Engineer: The target is a flavodoxin domain-containing protein from Kandleria, or possibly one domain of it: MNIAVVNLGKSHQIKTLADDMARQARTYMREAADFSSTEHADLLLVGFDTRFFNKKREREVFSFLSRLNREHINNVALFSVYSHSNKMMKHVVSYCQKQDLPLLRDLYSVQVSFSKELPPSVLQGGRVYVDDMVNIVNNYY

The starting binder is this nanobody: QLQLVESGGGLVQAGGSMRLSCAASRNFFYYSMGWHRQAPGKQRELVAKIRFEDTDYADSVKGRFTISRDNTKNTVYLQMNSLKVEDTAVYYCAARISLLRPDYWGQGTQVTVSS

Folding the sequences together gives this model.
Amino acid sequence: MNIAVVNLGKSHQIKTLADDMARQARTYMREAADFSSTEHADLLLVGFDTRFFNKKREREVFSFLSRLNREHINNVALFSVYSHSNKMMKHVVSYCQKQDLPLLRDLYSVQVSFSKELPPSVLQGGRVYVDDMVNIVNNYY
Amino acid sequence: QLQLVESGGGLVQAGGSMRLSCAASRNFFYYSMGWHRQAPGKQRELVAKIRFEDTDYADSVKGRFTISRDNTKNTVYLQMNSLKVEDTAVYYCAARISLLRPDYWGQGTQVTVSS
Repeated sequence: MNIAVVNLGKSHQIKTLADDMARQARTYMREAADFSSTEHADLLLVGFDTRFFNKKREREVFSFLSRLNREHINNVALFSVYSHSNKMMKHVVSYCQKQDLPLLRDLYSVQVSFSKELPPSVLQGGRVYVDDMVNIVNNYY
Repeated sequence: QLQLVESGGGLVQAGGSMRLSCAASRNFFYYSMGWHRQAPGKQRELVAKIRFEDTDYADSVKGRFTISRDNTKNTVYLQMNSLKVEDTAVYYCAARISLLRPDYWGQGTQVTVSS
């Protein structure tokens, strides 16, 4: 199975979560520039943070998602961290649906405090989420 | 998908205690798990929720009810102490992971508190 983890967020929190999830998937965290739209992935995990939601960040996420192609990407899973509002996740999912991207049903979206470090339980939840998404993809629906 | 089955309800006298259980069909560690209740003629209301180490309770049950979980048994509990007649309701277990789809719900278990 080909698994890719792309982190679109800038905060230490989302970078830490994405890096830990990539290790669980036996791969490495990538940035948008490091992921080719012609690259094959059975599972593409895409992370972003919505801590300081604004239209510019939303457009950057949409710009990345617009590069994806169903011929090369079999499944997309979204994960995020937020502080006060998860509105951006709703907008991103709506965009994925309108673009007919192969978005997996369950998302990993976590409210975190303004603390600088993620709680260990959030990281553990991310590892279990990765394993579950891998199992879903392996079972072929 | 995720299936939830409640148990432990029944008849209890006011001032008594009862423990509800909710068995999940698979690992729910990253879900927000909760108990809701619906009394006859009323809307369903949140009673308690737990995600990771964080718990939250409705004001009407604080200090009397405790939500907990056992991840090795895929089970969530609601310990209800100092029960009152107004706690009489059908209690539902629920799971939520995302904003995009309906919660997963159990079928409910009846709790009846008699004076």

How does it sit?

Analyst: All structures and binding changes here come from computation, not measurement. Numbering runs sequentially along each chain. In the binder's CDR1, Phe29 and Tyr30 rest on the target helix bearing Gly125 and Val128. CDR2 meets the start of that helix and the strand at target Tyr108 and Ser109, while CDR3 lies along the target loop from Arg105 to Leu107.

Engineer: The first design has leucine in place of Phe52 and valine in place of Ile97. The phenylalanine lies against target Tyr108, Ser121 and Val122, the isoleucine against Asp106. What happens?

Analyst: It ranks worse than the start. No reliable pose emerges, so contacts cannot explain the loss, and neither replacement can be singled out.

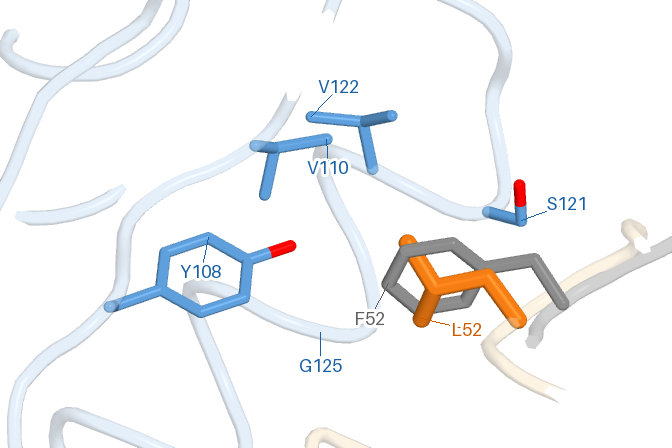
Leucine (orange) in place of Phe52 (gray), with target residues in blue, including Tyr108, Ser121 and Val122. Here and below, any dashes link polar atoms that lie close in one sampled model; only those that persist from model to model count as bonds in the text.

Engineer: What about threonine in place of Ile97, beside target Asp106?

Analyst: Predicted binding is improved, and threonine is carried forward. It still touches Asp106, while binder Leu99 leaves target Asn86. A small polar side chain may suit an acidic neighbour better than a hydrocarbon does.

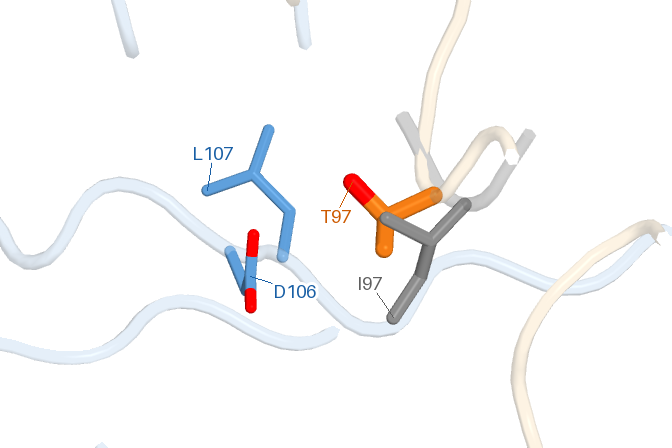
Threonine in place of Ile97, with target Asp106 and Leu107.

Engineer: And aspartate in place of Leu99, which now leans on target Lys90?

Analyst: Predicted affinity increases, making this the best design so far. Aspartate finds no lasting partner, but binder Phe29 picks up target Val128 and binder Arg101 reaches target Leu107. The benefit may be indirect, or reflect loose attraction to the lysine.

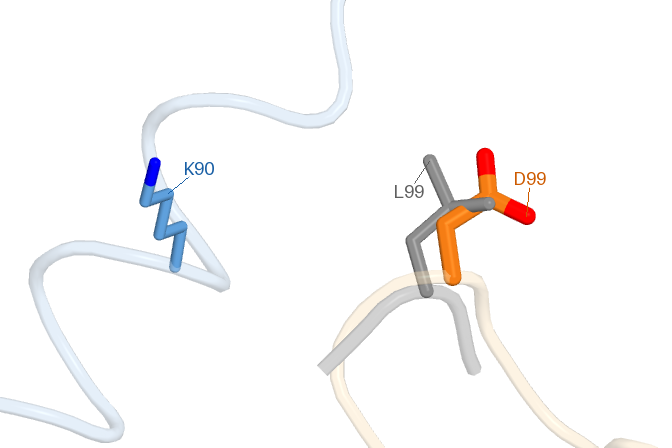
Aspartate in place of Leu99, with target Lys90.

Engineer: Binder Asn27 touches target Val128. How does glutamine in place of Asn27 fare?

Analyst: Predicted binding is essentially unchanged, so asparagine stays. The longer amide keeps Val128 and adds a hydrogen bond to target Asp132, which perhaps only repays the cost of giving up water and flexibility.

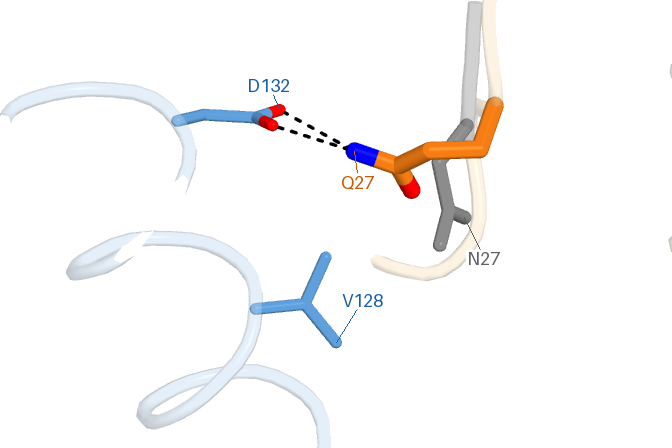
Glutamine in place of Asn27, with target Val128 and Asp132.

Engineer: Next is lysine in place of Tyr30. The tyrosine nestles among target Tyr108, Gly125, Val128, Tyr129 and Asp132, hydrogen-bonding to that aspartate.

Analyst: This ranks far worse than the best design so far. Lysine holds no stable contact, and the nanobody sits differently. A flexible, charged chain probably cannot stand in for a ring on this largely nonpolar patch.

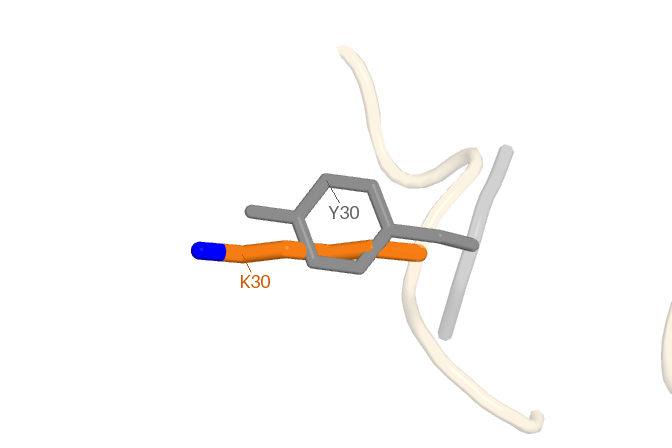
Lysine in place of Tyr30, with the earlier binder overlaid on the new pose.

Engineer: What of phenylalanine in place of Tyr104, which touches target Arg105 and Asp106 and hydrogen-bonds to the latter?

Analyst: That is expected to reduce affinity. The ring keeps only Arg105, and binder Arg101 loses target Leu107. Since the replacement removes just a hydroxyl, its bond to Asp106 likely helps hold CDR3 down.

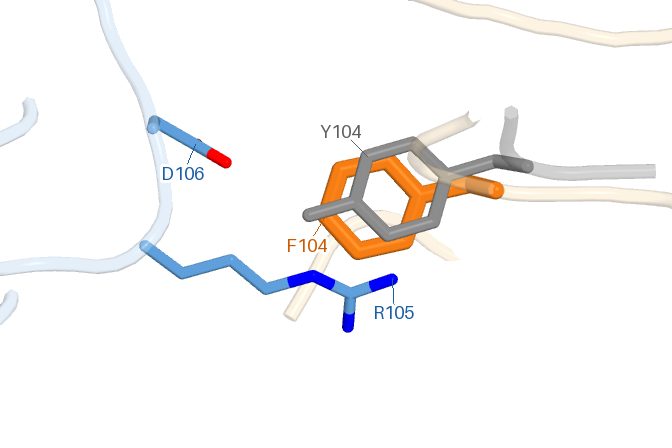
Phenylalanine in place of Tyr104, with target Arg105 and Asp106.

Engineer: Now histidine in place of Phe29, with lysine in place of Thr97. The phenylalanine covers target Ser121, Gln124, Gly125 and Val128. The threonine touches target Asp106 and by now hydrogen-bonds to the Leu107 backbone.

Analyst: Predicted affinity decreases sharply, with no trustworthy pose to inspect. Histidine may be too polar for the helix face, or lysine too long for the loop, but their effects cannot be separated.

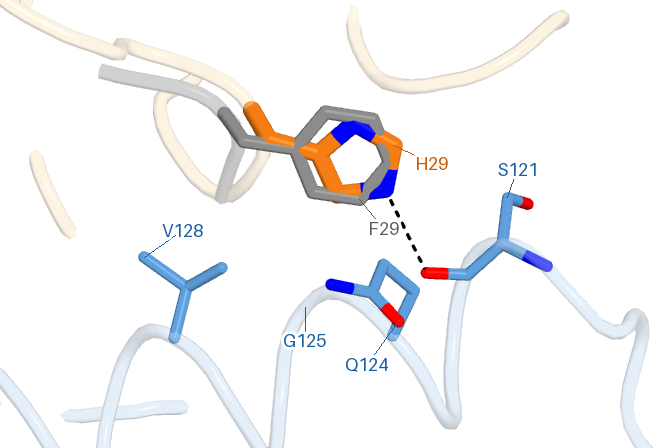
Histidine in place of Phe29, with target Ser121, Gln124, Gly125 and Val128.

Engineer: Suppose aspartate in place of Phe29, on that same helix, comes with phenylalanine in place of Arg51, which hydrogen-bonds to the backbone of target Ser109?

Analyst: The design ranks far worse, and its placement is too uncertain to read contacts from. Putting a charge against the helix and removing a hydrogen-bond donor could each be costly.

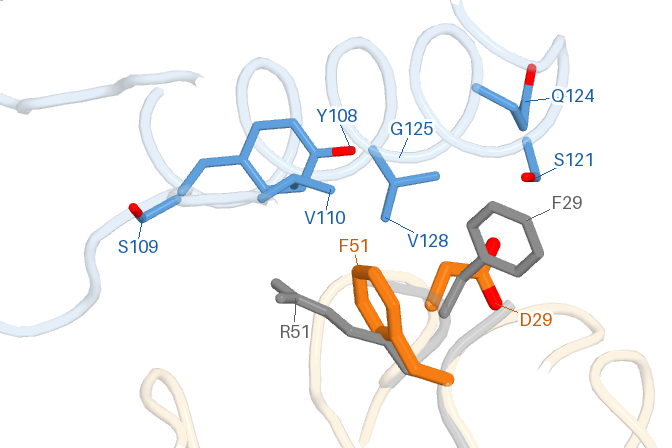
Aspartate in place of Phe29 and phenylalanine in place of Arg51, overlaid on the earlier pose, with target residues including Ser109 and Val128.

Engineer: How about glycine in place of Tyr30 and tyrosine in place of Phe52? The first ring spans target Tyr108 and the helix; the second contacts target Tyr108, Val110, Ser121 and Val122.

Analyst: Predicted binding is greatly reduced. Glycine only grazes Tyr108 and Gly125, while the new tyrosine hydrogen-bonds to Tyr108 and keeps Ser121 and Val122. The pose shifts, and binder Phe29, Glu53 and Thr97 each lose a contact. Removing the ring at 30 is a plausible cause, though it is not isolated here.

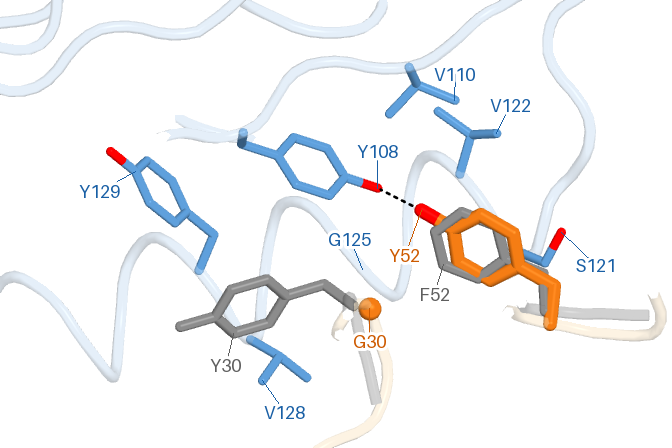
Glycine in place of Tyr30 and tyrosine in place of Phe52, with target residues including Tyr108, Val122 and Gly125.

Engineer: What does phenylalanine in place of Arg51 do alone, where the arginine bonds to target Ser109?

Analyst: It ranks worse. Phenylalanine makes no persistent contact, although binder Arg26 and Phe52 gain packing against target Asp132 and Gly125, respectively. The strand's backbone apparently favors a donor, which this ring lacks.

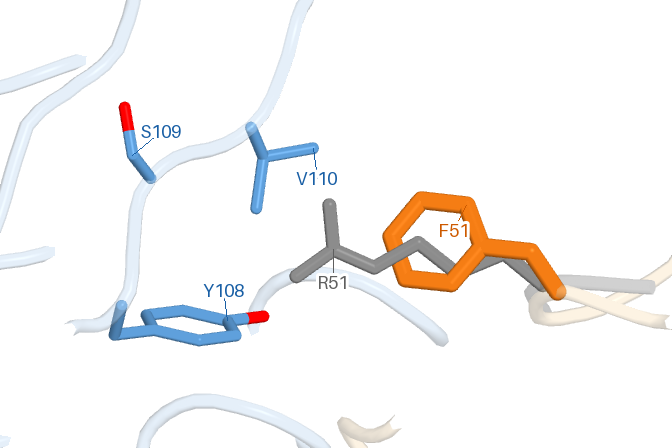
Phenylalanine in place of Arg51, with target Tyr108, Ser109 and Val110.

Engineer: And phenylalanine in place of Arg51 together with proline in place of Thr97? Both old residues bond to target backbone, at Ser109 and Leu107.

Analyst: Here predicted affinity decreases steeply. Both bonds vanish, though proline still touches target Asp106, and binder Phe52 trades target Val110 for Gly125. The drop exceeds that for phenylalanine alone, so proline seems to add harm, perhaps because it cannot donate a hydrogen bond and constrains the loop.

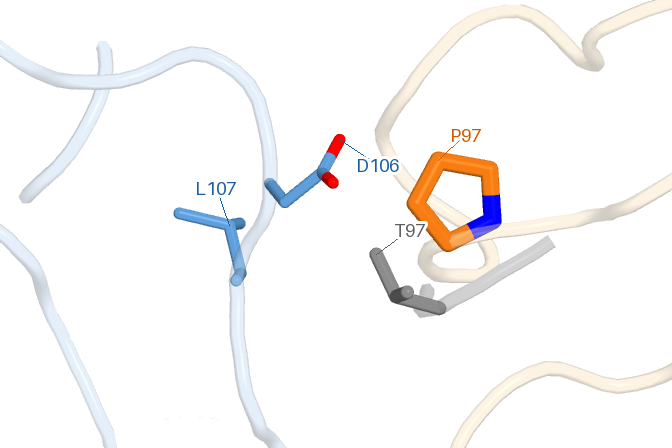
Proline in place of Thr97, with target Asp106 and Leu107.

Engineer: Take lysine in place of Arg26 and aspartate in place of Pro102. The arginine forms salt bridges with target Asp106 and Asp132, and the proline just brushes target Arg105.

Analyst: The pair is expected to enhance affinity, and both are kept. Lysine lies against Asp132 and bridges to it alone, while aspartate still only brushes Arg105. A better-seated salt bridge or added negative charge near Arg105 could be responsible.

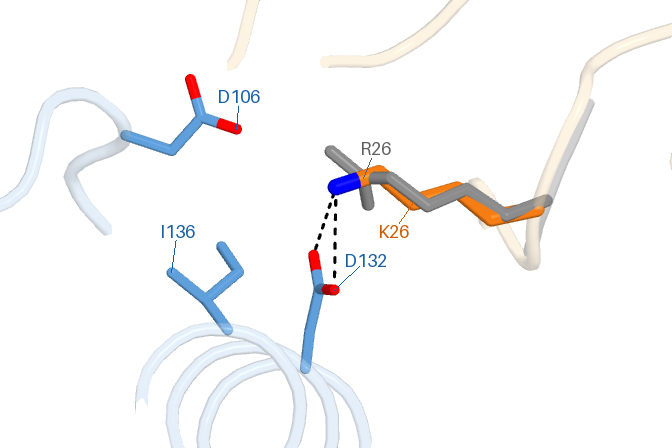
Lysine in place of Arg26, with target Asp106, Asp132 and Ile136.

Engineer: Then comes phenylalanine in place of Tyr31, with proline in place of Asp103. The tyrosine hydrogen-bonds to target Asp106, and the aspartate hardly reaches target Arg105.

Analyst: This ranks better and becomes the best design so far. Phenylalanine skims target Asp106 and Asp132, and proline skims Arg105, but binder Asp102 gains a backbone hydrogen bond to Arg105. Proline may steady CDR3 in a useful shape, although neither replacement can take sole credit.

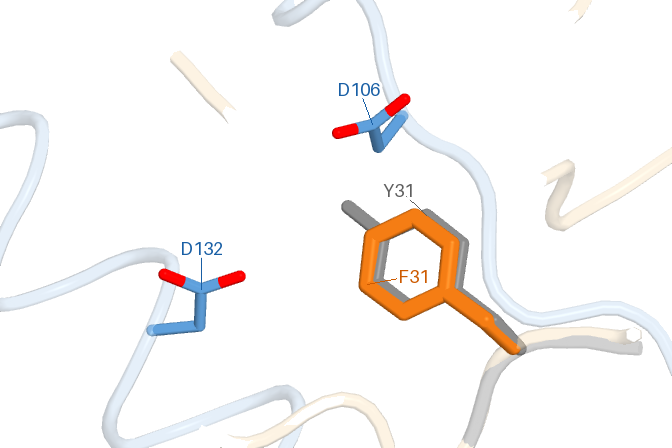
Phenylalanine in place of Tyr31, with target Asp106 and Asp132.

Engineer: What about arginine in place of Lys26 and isoleucine in place of Thr97, both starting residues? The lysine pairs with target Asp132; the threonine touches target Asp106 and bonds to the Leu107 backbone.

Analyst: Predicted binding is much reduced. Arginine bridges both aspartates again, and isoleucine touches Asp106 and Leu107, but the backbone bond is gone and binder Phe52 loses target Val110. Losing threonine's hydroxyl probably contributes, given that threonine helped on its own earlier.

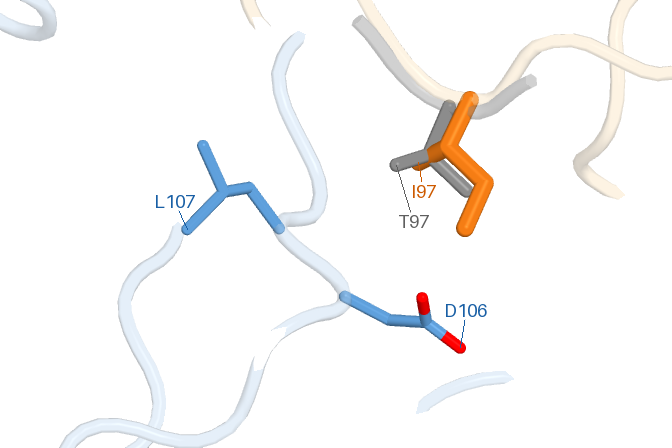
Isoleucine in place of Thr97, with target Asp106 and Leu107.

Engineer: And valine in place of Tyr30, with histidine in place of Ser98? The tyrosine sits on the helix, bonded to target Asp132, while the serine scarcely meets target Leu107.

Analyst: That ranks far worse. Valine keeps target Tyr108, Gly125, Val128 and Tyr129 but misses Asp132. Binder Lys26 also loses Asp132, and binder Asn27 leaves Val128. Histidine rests on Leu107 and bonds to the backbone of target Arg105, yet this does not compensate. Valine may be too short and nonpolar to support the contacts around Asp132, though histidine could share the blame.

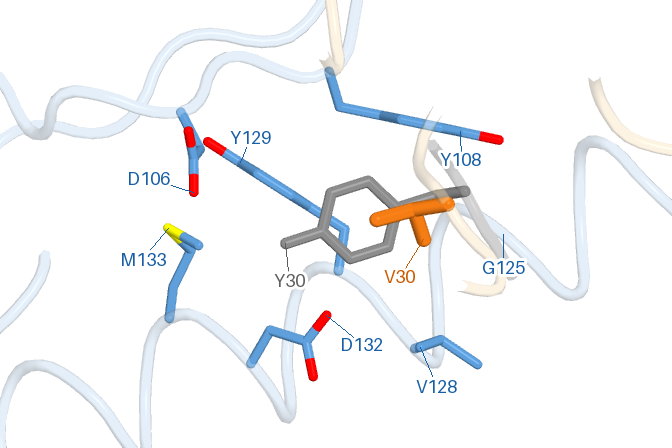
Valine in place of Tyr30, with target residues including Tyr108, Val128, Tyr129 and Asp132.

Engineer: Which design is best overall?

Analyst: The one carrying Lys26, Phe31, Thr97, Asp99, Asp102 and Pro103. It ranks far better than the start, with a confidently predicted interface. Its sequence is: QLQLVESGGGLVQAGGSMRLSCAASKNFFYFSMGWHRQAPGKQRELVAKIRFEDTDYADSVKGRFTISRDNTKNTVYLQMNSLKVEDTAVYYCAARTSDLRDPYWGQGTQVTVSS

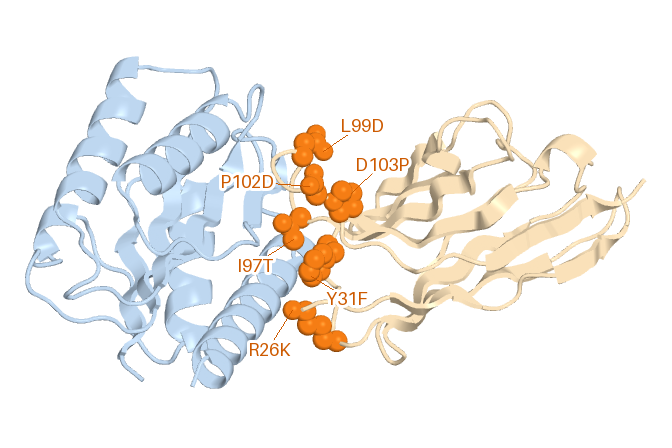
The final complex, with the target pale blue, the binder pale orange and side chains that differ from the start as orange spheres.

Engineer: So what does this target want from a binder?

Analyst: The predictions favor aromatic rings over the target's helix and neighbouring strand. The clearest case is binder Tyr30, which combines broad packing with a bond to target Asp132. Binder Phe29 and Phe52 flank it, though their evidence comes from paired replacements.

Around those rings, they favor well-placed polar groups on the binder: Arg51 and Thr97 for the target backbone at Ser109 and Leu107, the Tyr104 hydroxyl for target Asp106, and Lys26 for target Asp132. Binder positions with little direct contact offer room for tuning, with aspartate favored at 99 and accommodated at 102.

They argue against losing the ring at 30, putting polar or charged residues at 29, or stripping hydrogen-bond donors from 51, 97 or 104. An extra hydrogen bond alone, as at binder position 27, need not raise predicted affinity.